Shaping an antibody Fv against SdhE

This site on SdhE, a bacterial FAD assembly factor, poses a mixed chemical problem. Its helices and loops present flexible, positively charged lysines and arginines beside tyrosine and histidine rings. A binder has to cover the nonpolar surfaces while offering partners to the polar groups it takes out of water.

The target sequence: MNNLIKKLQYRSNHRGTKEMDLLIGGFATENLKKMTLEELKEFEILLNFTDKELSSWLVDNKKNNDLENFSISNKIKEFKLKF

The starting Fv: VH: EVQLVESGGGLVQPGGSLRLSCAASGFTNNEYYDNWVRQAPGKGLEWVGEIGEENGNVTTHYAESVKGRFTISRDDSKNSLYLQMNSLKTEDTAVYYCARVEIIENEDGSYTVYMGPWGQGTTVTVSS VL: DIVMTQTPLSLSVTPGQPASISCKSSQSVEYDPDDIFLNWVLQKPGQSPQRLIYENSNRASGVPDRFSGSGSGTDFTLKISRVEAEDVGVYYCMQIYYAPTFGQGTKLEIK

Co-folded model of the target and the binder:
Amino acid sequence: MNNLIKKLQYRSNHRGTKEMDLLIGGFATENLKKMTLEELKEFEILLNFTDKELSSWLVDNKKNNDLENFSISNKIKEFKLKF
Amino acid sequence: EVQLVESGGGLVQPGGSLRLSCAASGFTNNEYYDNWVRQAPGKGLEWVGEIGEENGNVTTHYAESVKGRFTISRDDSKNSLYLQMNSLKTEDTAVYYCARVEIIENEDGSYTVYMGPWGQGTTVTVSS
Amino acid sequence: DIVMTQTPLSLSVTPGQPASISCKSSQSVEYDPDDIFLNWVLQKPGQSPQRLIYENSNRASGVPDRFSGSGSGTDFTLKISRVEAEDVGVYYCMQIYYAPTFGQGTKLEIK
């Protein structure tokens, strides 16, 4: 289970902008240990989206049906609101 | 096992451009992020930027001091990393190193992440 | 950005004596005590940087066991139990938790 956490934390912290590093990386820091294995695998898939796609979804608030379908999607959006 | 060699340094006037290359040799099955790091004469190490690739998606990230002027790219067919430097300033004078962070999957399924091989460096001098 | 602060910036050591270098980060560089994104790098005179310690406490291949790293949270230490002449150079701590940043360096000299 925590086999993935170090890899996912690194990937989350190494996006394409400081804003995305802090947003995705900060979410990961607060939540990775709380995730089930299934949630970790979903998060890994989410991280395969480009920074442009993630930023459009999270910063510009544009709808993305694929990104909305993860069990963790609302948690990321809630984290962004506090950011 | 992986070895990195930089080239392309030289003398250039302020406002000019220069392209550095970093050739990788050897083999790894691991995922990795390549980095450019520079060292001005008599100074410490300064990170310049990074490039990573996951499932065909390229991410690049730059230090504020070079953002908008420098571009990192990678050509997997040539196993090479590049730094395109535009609008050069005298403060860009430095030895430029490439270095690789590897994300290593261990036999037990755990991961190790560290900055591994460094190149030997190539010198860029920006002077009138 | 995570600021890495090293002390001392210069160290002169008699051969055979221990040396200790402190590195403090402006924020945590660990996910937890087993996942620390802190490295030590050595640059010998006239050479490129070389890896020394990764993940806070693990020696890179070929590094003698007189080198050890320790610490947690924001406070880290590199120790050399018995300094040898070949250890001269500049030692950098470096975090890769986020975009990499380096300490100012500690120059080790033999006296």
């Amino acid at each position: 289970m925590n086999n993935l956490i170090k890899k996912l934390q690194y990937r989350s912290n190494h996006r394409g902008t400081k804003e995305m590093d802090l947003l995705i990386g900060g979410f990961a820091t607060e939540n990775l240990k709380k995730m089930t294995l299934e949630e970790l695998k979903e998060f890994e898939i989410l991280l395969n989206f480009t920074d442009k796609e993630l930023s459009s979804w999270l910063v510009d608030n544009k709808k993305n049906n694929d990104l909305e379908n993860f069990s963790i999607s609302n948690k990321i959006k809630e984290f962004k609101l506090k950011f | 096992e992986v070895q990195l060699v930089e080239s392309g340094g030289g003398l250039v006037q302020p406002g000019g451009s220069l392209r550095l290359s970093c050739a990788a040799s050897g083999f790894t099955n691991n995922e990795y992020y390549d980095n450019w790091v520079r060292q001005a004469p008599g100074k410490g190490l300064e990170w310049v930027g990074e490039i990573g690739e996951e499932n065909g998606n390229v991410t690049t990230h730059y230090a504020e001091s070079v953002k908008g002027r420098f571009t990192i790219s990678r050509d997997d067919s040539k196993n090479s990393l590049y730094l395109q430097m535009n609008s050069l300033k005298t403060e860009d004078t430095a030895v430029y190193y490439c270095a690789r962070v590897e994300i290593i999957e261990n036999e037990d399924g755990s991961y190790t992440v560290y900055m591994g091989p460094w190149g030997q460096g190539t010198t860029v001098t920006v002077s009138s | 950005d995570i600021v890495m602060t090293q002390t001392p910036l210069s160290l002169s050591v008699t051969p055979g004596q221990p040396a200790s270098i402190s590195c403090k980060s402006s924020q945590s560089v660990e996910y937890d005590p087993d996942d620390i994104f802190l490295n030590w790098v050595l640059q010998k005179p006239g050479q490129s940087p070389q890896r020394l310690i990764y993940e806070n406490s693990n020696r890179a291949s070929g590094v003698p066991d007189r080198f050890s790293g320790s610490g947690s949270g924001t406070d880290f230490t590199l120790k050399i139990s018995r300094v040898e002449a070949e250890d001269v150079g500049v030692y950098y701590c470096m975090q890769i938790y986020y975009a990499p940043t380096f300490g100012q360096g500690t120059k080790l000299e033999i006296k």

All structures and outcomes here come from computed models of the interface, not from measurement. Numbering is sequential along each chain. Binder residues carry VH or VL, and unprefixed residues belong to SdhE. Each trial is built on and compared with the baseline, the best design so far.

The first trial combines VL Y31L and VL F37W in CDR-L1, and predicted binding worsens. Leucine keeps the tyrosine's contacts with Q9 and K33 and adds a backbone hydrogen bond to K33, but loses I5. Tryptophan retains K6 and Y10 and also reaches Q9. Either substitution could be responsible.

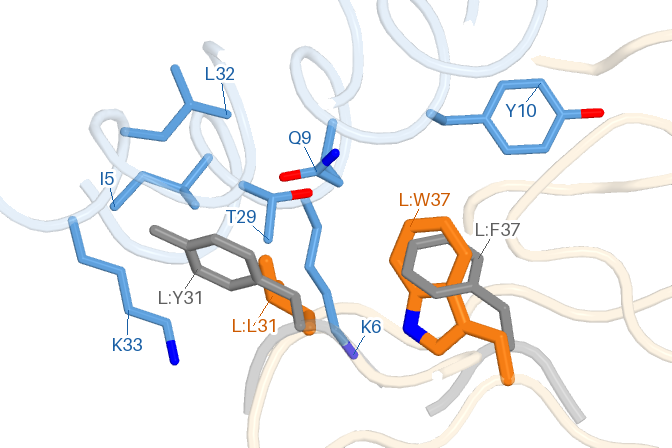
VL Y31L and VL F37W near I5, K6, Q9, Y10 and K33, with old side chains gray, new ones orange and target residues blue. The close-ups each come from a single predicted structure, whose polar contacts are dashed; the text counts only contacts that most of the models share.

Pairing VH D108Y with VH Y111D in CDR-H3 is a predicted loss for binding. VH D108 only grazes N3, and its replacement finds no lasting partner. VH Y111 lies against N3, L4 and K7, whereas aspartate meets N3 and K6. Losing the ring's broad surface is a plausible cost, though it is not isolated.

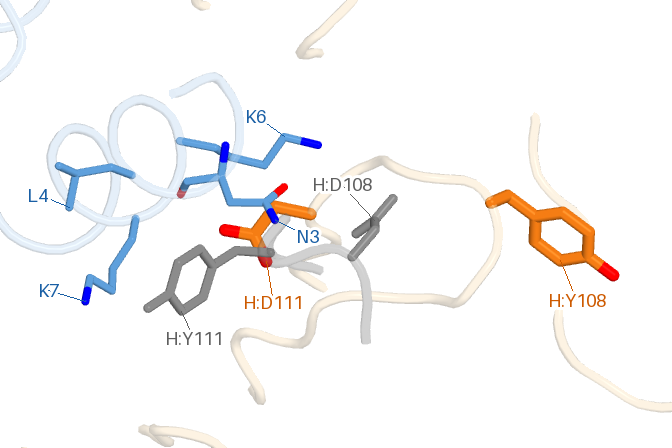
VH D108Y and VH Y111D with N3, L4, K6 and K7.

Given VH Y111R and VL E55R, the variant is expected to bind far worse than the baseline. It cannot be placed reliably on SdhE, so its contacts are unknown. The pair removes the ring beside K7 and the CDR-L2 salt bridge to K6, and putting arginines near those lysines probably adds repulsion.

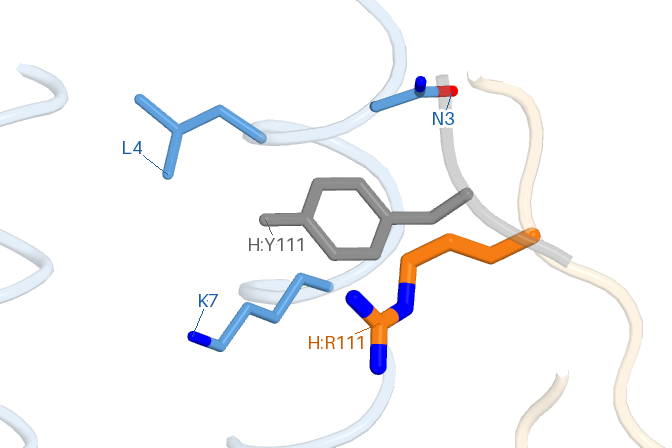
VH Y111R with N3, L4 and K7.

Modelled binding with VL I96L worsens. This CDR-L3 residue keeps its backbone hydrogen bond to H14 but no longer rests on Y10, and neighbouring VL Y97 loses Q9. Since leucine and isoleucine are isomers, the position of the branch seems to matter.

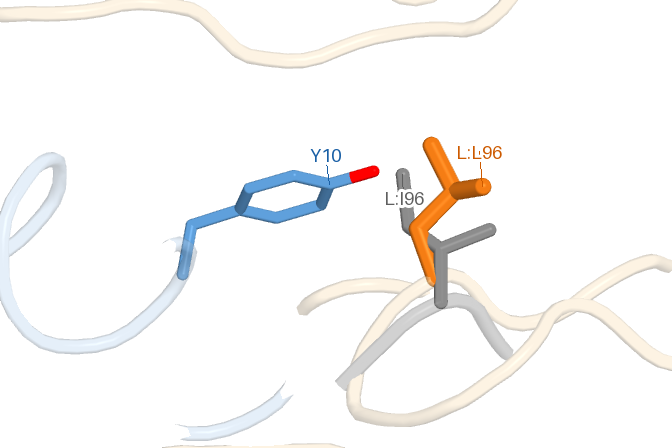
VL I96L beside Y10.

VL D35E with VL Y98L is a computed loss for binding. In CDR-L1, the longer acid still touches K6 but loses the salt bridge. In CDR-L3, leucine keeps N13 and gains a backbone hydrogen bond to H14, but misses D21 and L22, which tyrosine reaches. Either loss could matter.

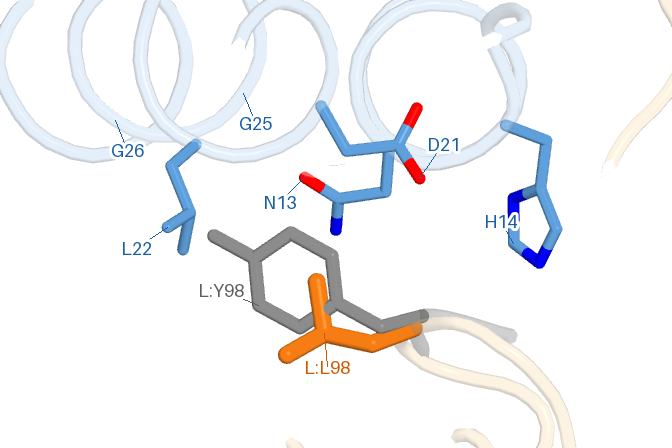
VL Y98L with N13, H14, D21 and L22.

With VH E50D and VL Y98T, the variant is expected to fall far short of the baseline in binding. Both side chains get shorter, one where CDR-H2 meets H14 and the other where CDR-L3 meets N13, D21 and L22. Lost reach may be the cause, but no dependable model of the complex emerges to show it.

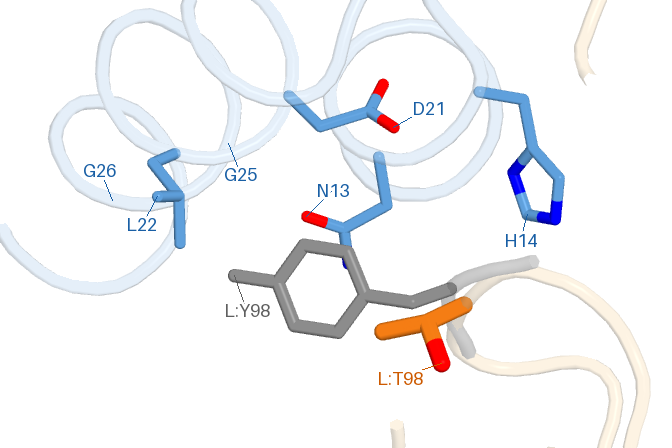
VL Y98T with N13, H14, D21 and L22.

Predicted binding with VH V113I improves. This CDR-H3 residue sits against K6 and Y10 before and after, and the extra carbon presumably fills the space by the lysine stem and the ring more snugly. The framework residue VH H61 loses touch with T17, but the substitution joins the baseline.

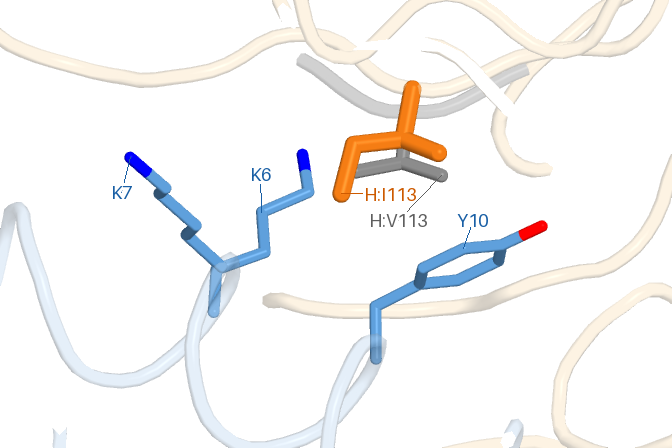
VH V113I with K6, K7 and Y10.

VH I113Y is a modelled loss for binding. Tyrosine still meets K6 and Y10, and hydrogen bonds to H14 and K33 appear elsewhere. However, VH V101 loses Y10, VH I103 loses K7 and VH Y111 loses L4, suggesting that the bulky ring pushes its CDR-H3 neighbours off the helix.

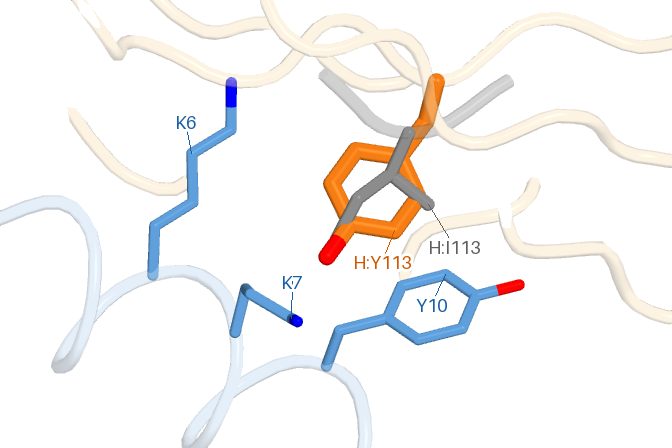
VH I113Y with K6, K7 and Y10.

Given VL Y97N and VL Y98F, the variant is expected to bind less well than the baseline. Asparagine adds a side-chain hydrogen bond to N13 but gives up the Q9 contact and the hydrogen bond to T29. Phenylalanine keeps N13 and H14 but loses D21, perhaps for want of the hydroxyl. Their effects cannot be separated.

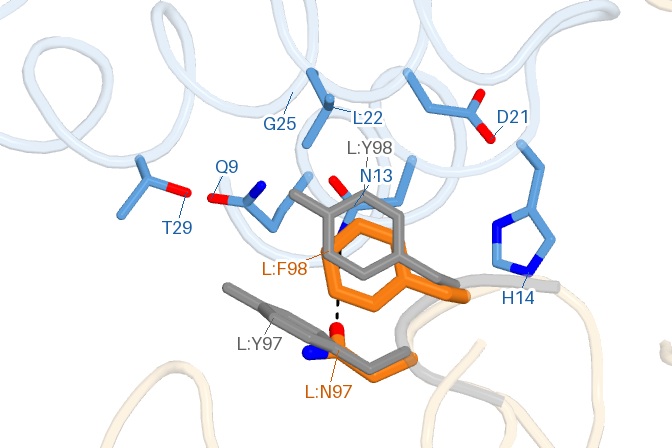
VL Y97N and VL Y98F with Q9, N13, H14, D21 and T29.

With VH E31D and VH E54Q, computed binding improves. The shorter CDR-H1 acid preserves the salt bridge to K7, while glutamine in CDR-H2 stays against R11 but gives up a salt bridge to R15. Elsewhere, VH E50 gains a hydrogen bond to H14 as VL Y98 loses one, and VH H61 bonds to the R15 backbone and regains T17. A better seat on this target loop may explain the gain. Both substitutions are carried forward, with neither credited alone.

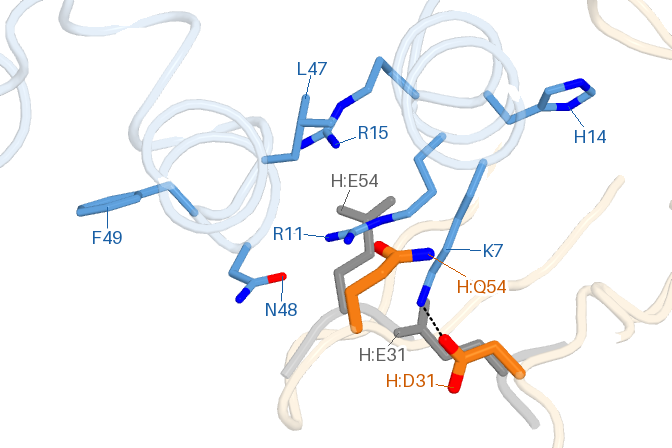
VH E31D and VH E54Q with K7, R11, H14 and R15.

VL E30Q is a predicted gain for binding and enters the baseline. Neither side chain at this CDR-L1 position contacts SdhE consistently, although adjacent VL Y31 trades T29 for K6. The contacts do not really explain the gain, which may be indirect.

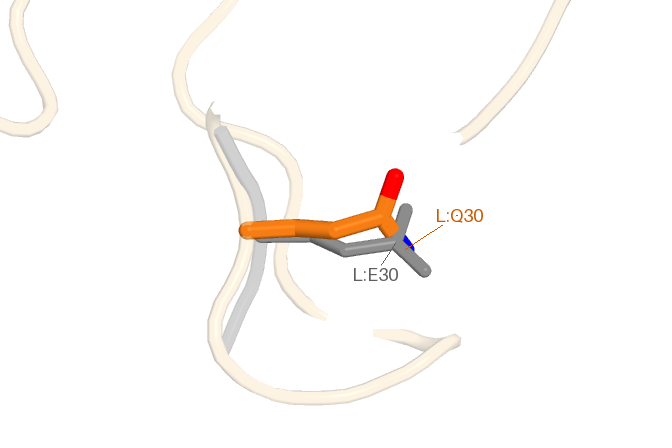
VL E30Q, with no target residue near enough to draw.

Given VL Y97F, the variant is expected to roughly equal the baseline in binding. In this baseline the tyrosine offers only a backbone hydrogen bond to N13. Phenylalanine keeps it, adds another to H14 and touches Q9. The hydroxyl looks dispensable, but with no clear gain the tyrosine stays.

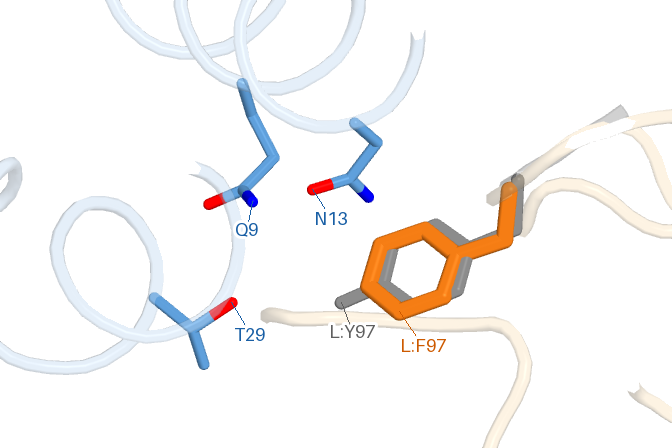
VL Y97F with Q9, N13 and T29.

Modelled binding with VH E50S worsens. Glutamate lies against H14, whereas serine has no stable contact, and VH H61 also loses its hydrogen bond to D21. The position seems to need reach, consistent with the earlier pair containing VH E50D.

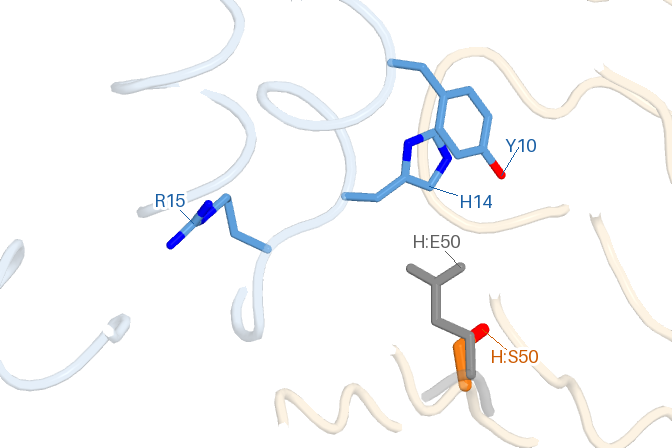
VH E50S with Y10, H14 and R15.

VH V101T with VL I96A is a computed loss for binding. Both original side chains press on Y10. The more polar threonine only brushes it, and alanine keeps just its backbone hydrogen bond to H14. VH H61 also loses its bond to D21, and VL Y31 leaves K6. Thinning the nonpolar lining around Y10 is the likely shared cost.

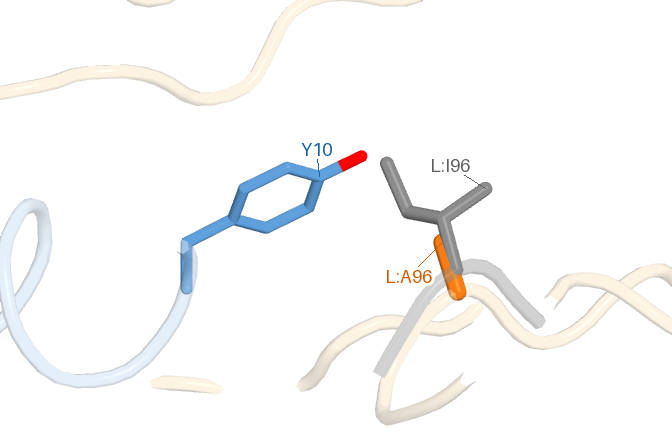
VL I96A beside Y10.

With VH Y33F, the variant is expected to bind about as well as the baseline, which stays unchanged. Either ring at this CDR-H1 position contacts both Y10 and H14, so the hydroxyl appears to add little.

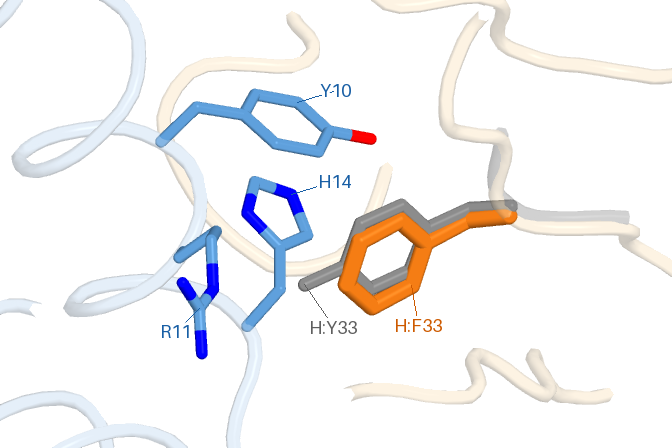
VH Y33F with Y10, R11 and H14.

Predicted binding with VH S110T and VH T112A holds. In CDR-H3, the new threonine turns a glancing contact with N3 into a closer one, while alanine skims K6 as its predecessor does. These positions seem peripheral, and the pair is not kept.

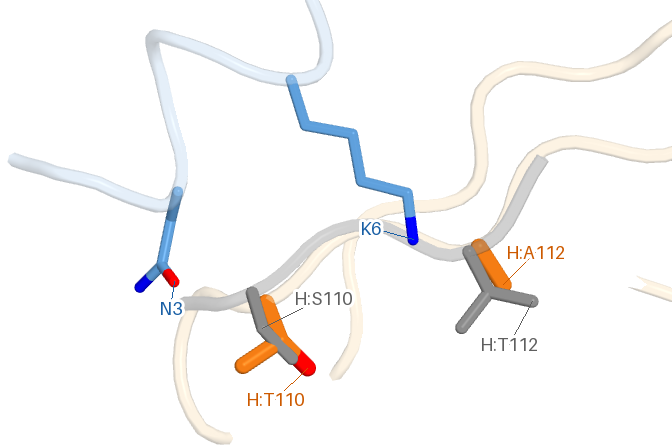
VH S110T and VH T112A with N3 and K6.

VH Q54I is essentially binding-neutral in the models. Isoleucine lies against R11 as glutamine does, and VH N55 gains a hydrogen bond to N48. The R11 contact apparently needs no polar group, but the baseline keeps glutamine.

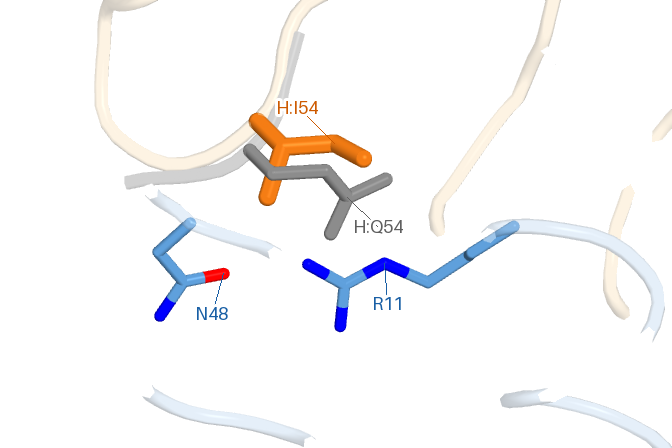
VH Q54I with R11 and N48.

Given VH Y33L, the variant is expected to fall far below the baseline in binding. Leucine keeps Y10 but loses H14. VH T59 and VH H61 also let go of R15, and a new backbone hydrogen bond from VH E53 to R11 does not compensate. Since phenylalanine is tolerated, the likely requirement is a flat ring spanning Y10 and H14.

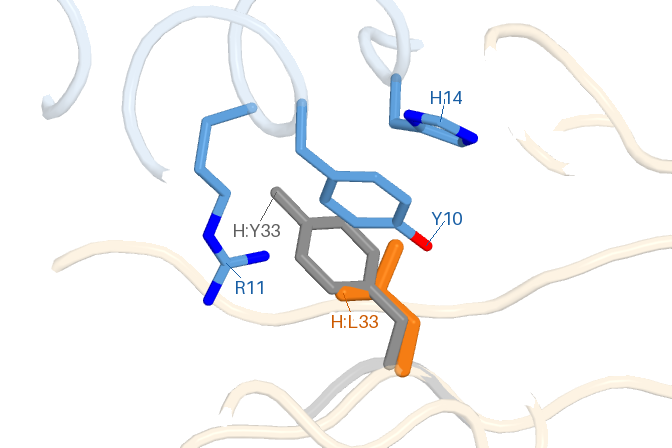
VH Y33L with Y10, R11 and H14.

The best design carries VH E31D, VH E54Q, VH V113I and VL E30Q. Its interface is confidently modelled, and it is predicted to bind far better than the starting Fv.

Its sequence: VH: EVQLVESGGGLVQPGGSLRLSCAASGFTNNDYYDNWVRQAPGKGLEWVGEIGEQNGNVTTHYAESVKGRFTISRDDSKNSLYLQMNSLKTEDTAVYYCARVEIIENEDGSYTIYMGPWGQGTTVTVSS VL: DIVMTQTPLSLSVTPGQPASISCKSSQSVQYDPDDIFLNWVLQKPGQSPQRLIYENSNRASGVPDRFSGSGSGTDFTLKISRVEAEDVGVYYCMQIYYAPTFGQGTKLEIK

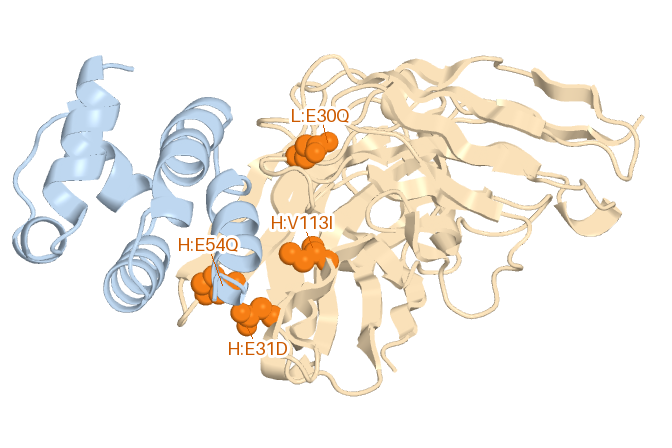
The whole final complex, with SdhE pale blue, the Fv pale orange and side chains that differ from the start as orange spheres.

The predictions favor a binder that fits closely around Y10 and H14. That means an aromatic ring at VH 33, glutamate at VH 50, isoleucine at VH 113 and VL 96, and probably valine at VH 101. Around this core, the best model has acids at VH 31, VL 35 and VL 55 pairing with K7 and K6, and histidine at VH 61 holding the R15 loop and D21. Tyrosines at VH 111 and VL 98 also look preferable, though that evidence comes from paired substitutions.

Acids are not favored everywhere on this basic surface, since glutamine does better at VL 30 and neutral side chains serve at VH 54. The models argue against placing positive charge near K6 and K7, shortening the side chains that reach H14, and shrinking, rebranching or overfilling the nonpolar lining around Y10.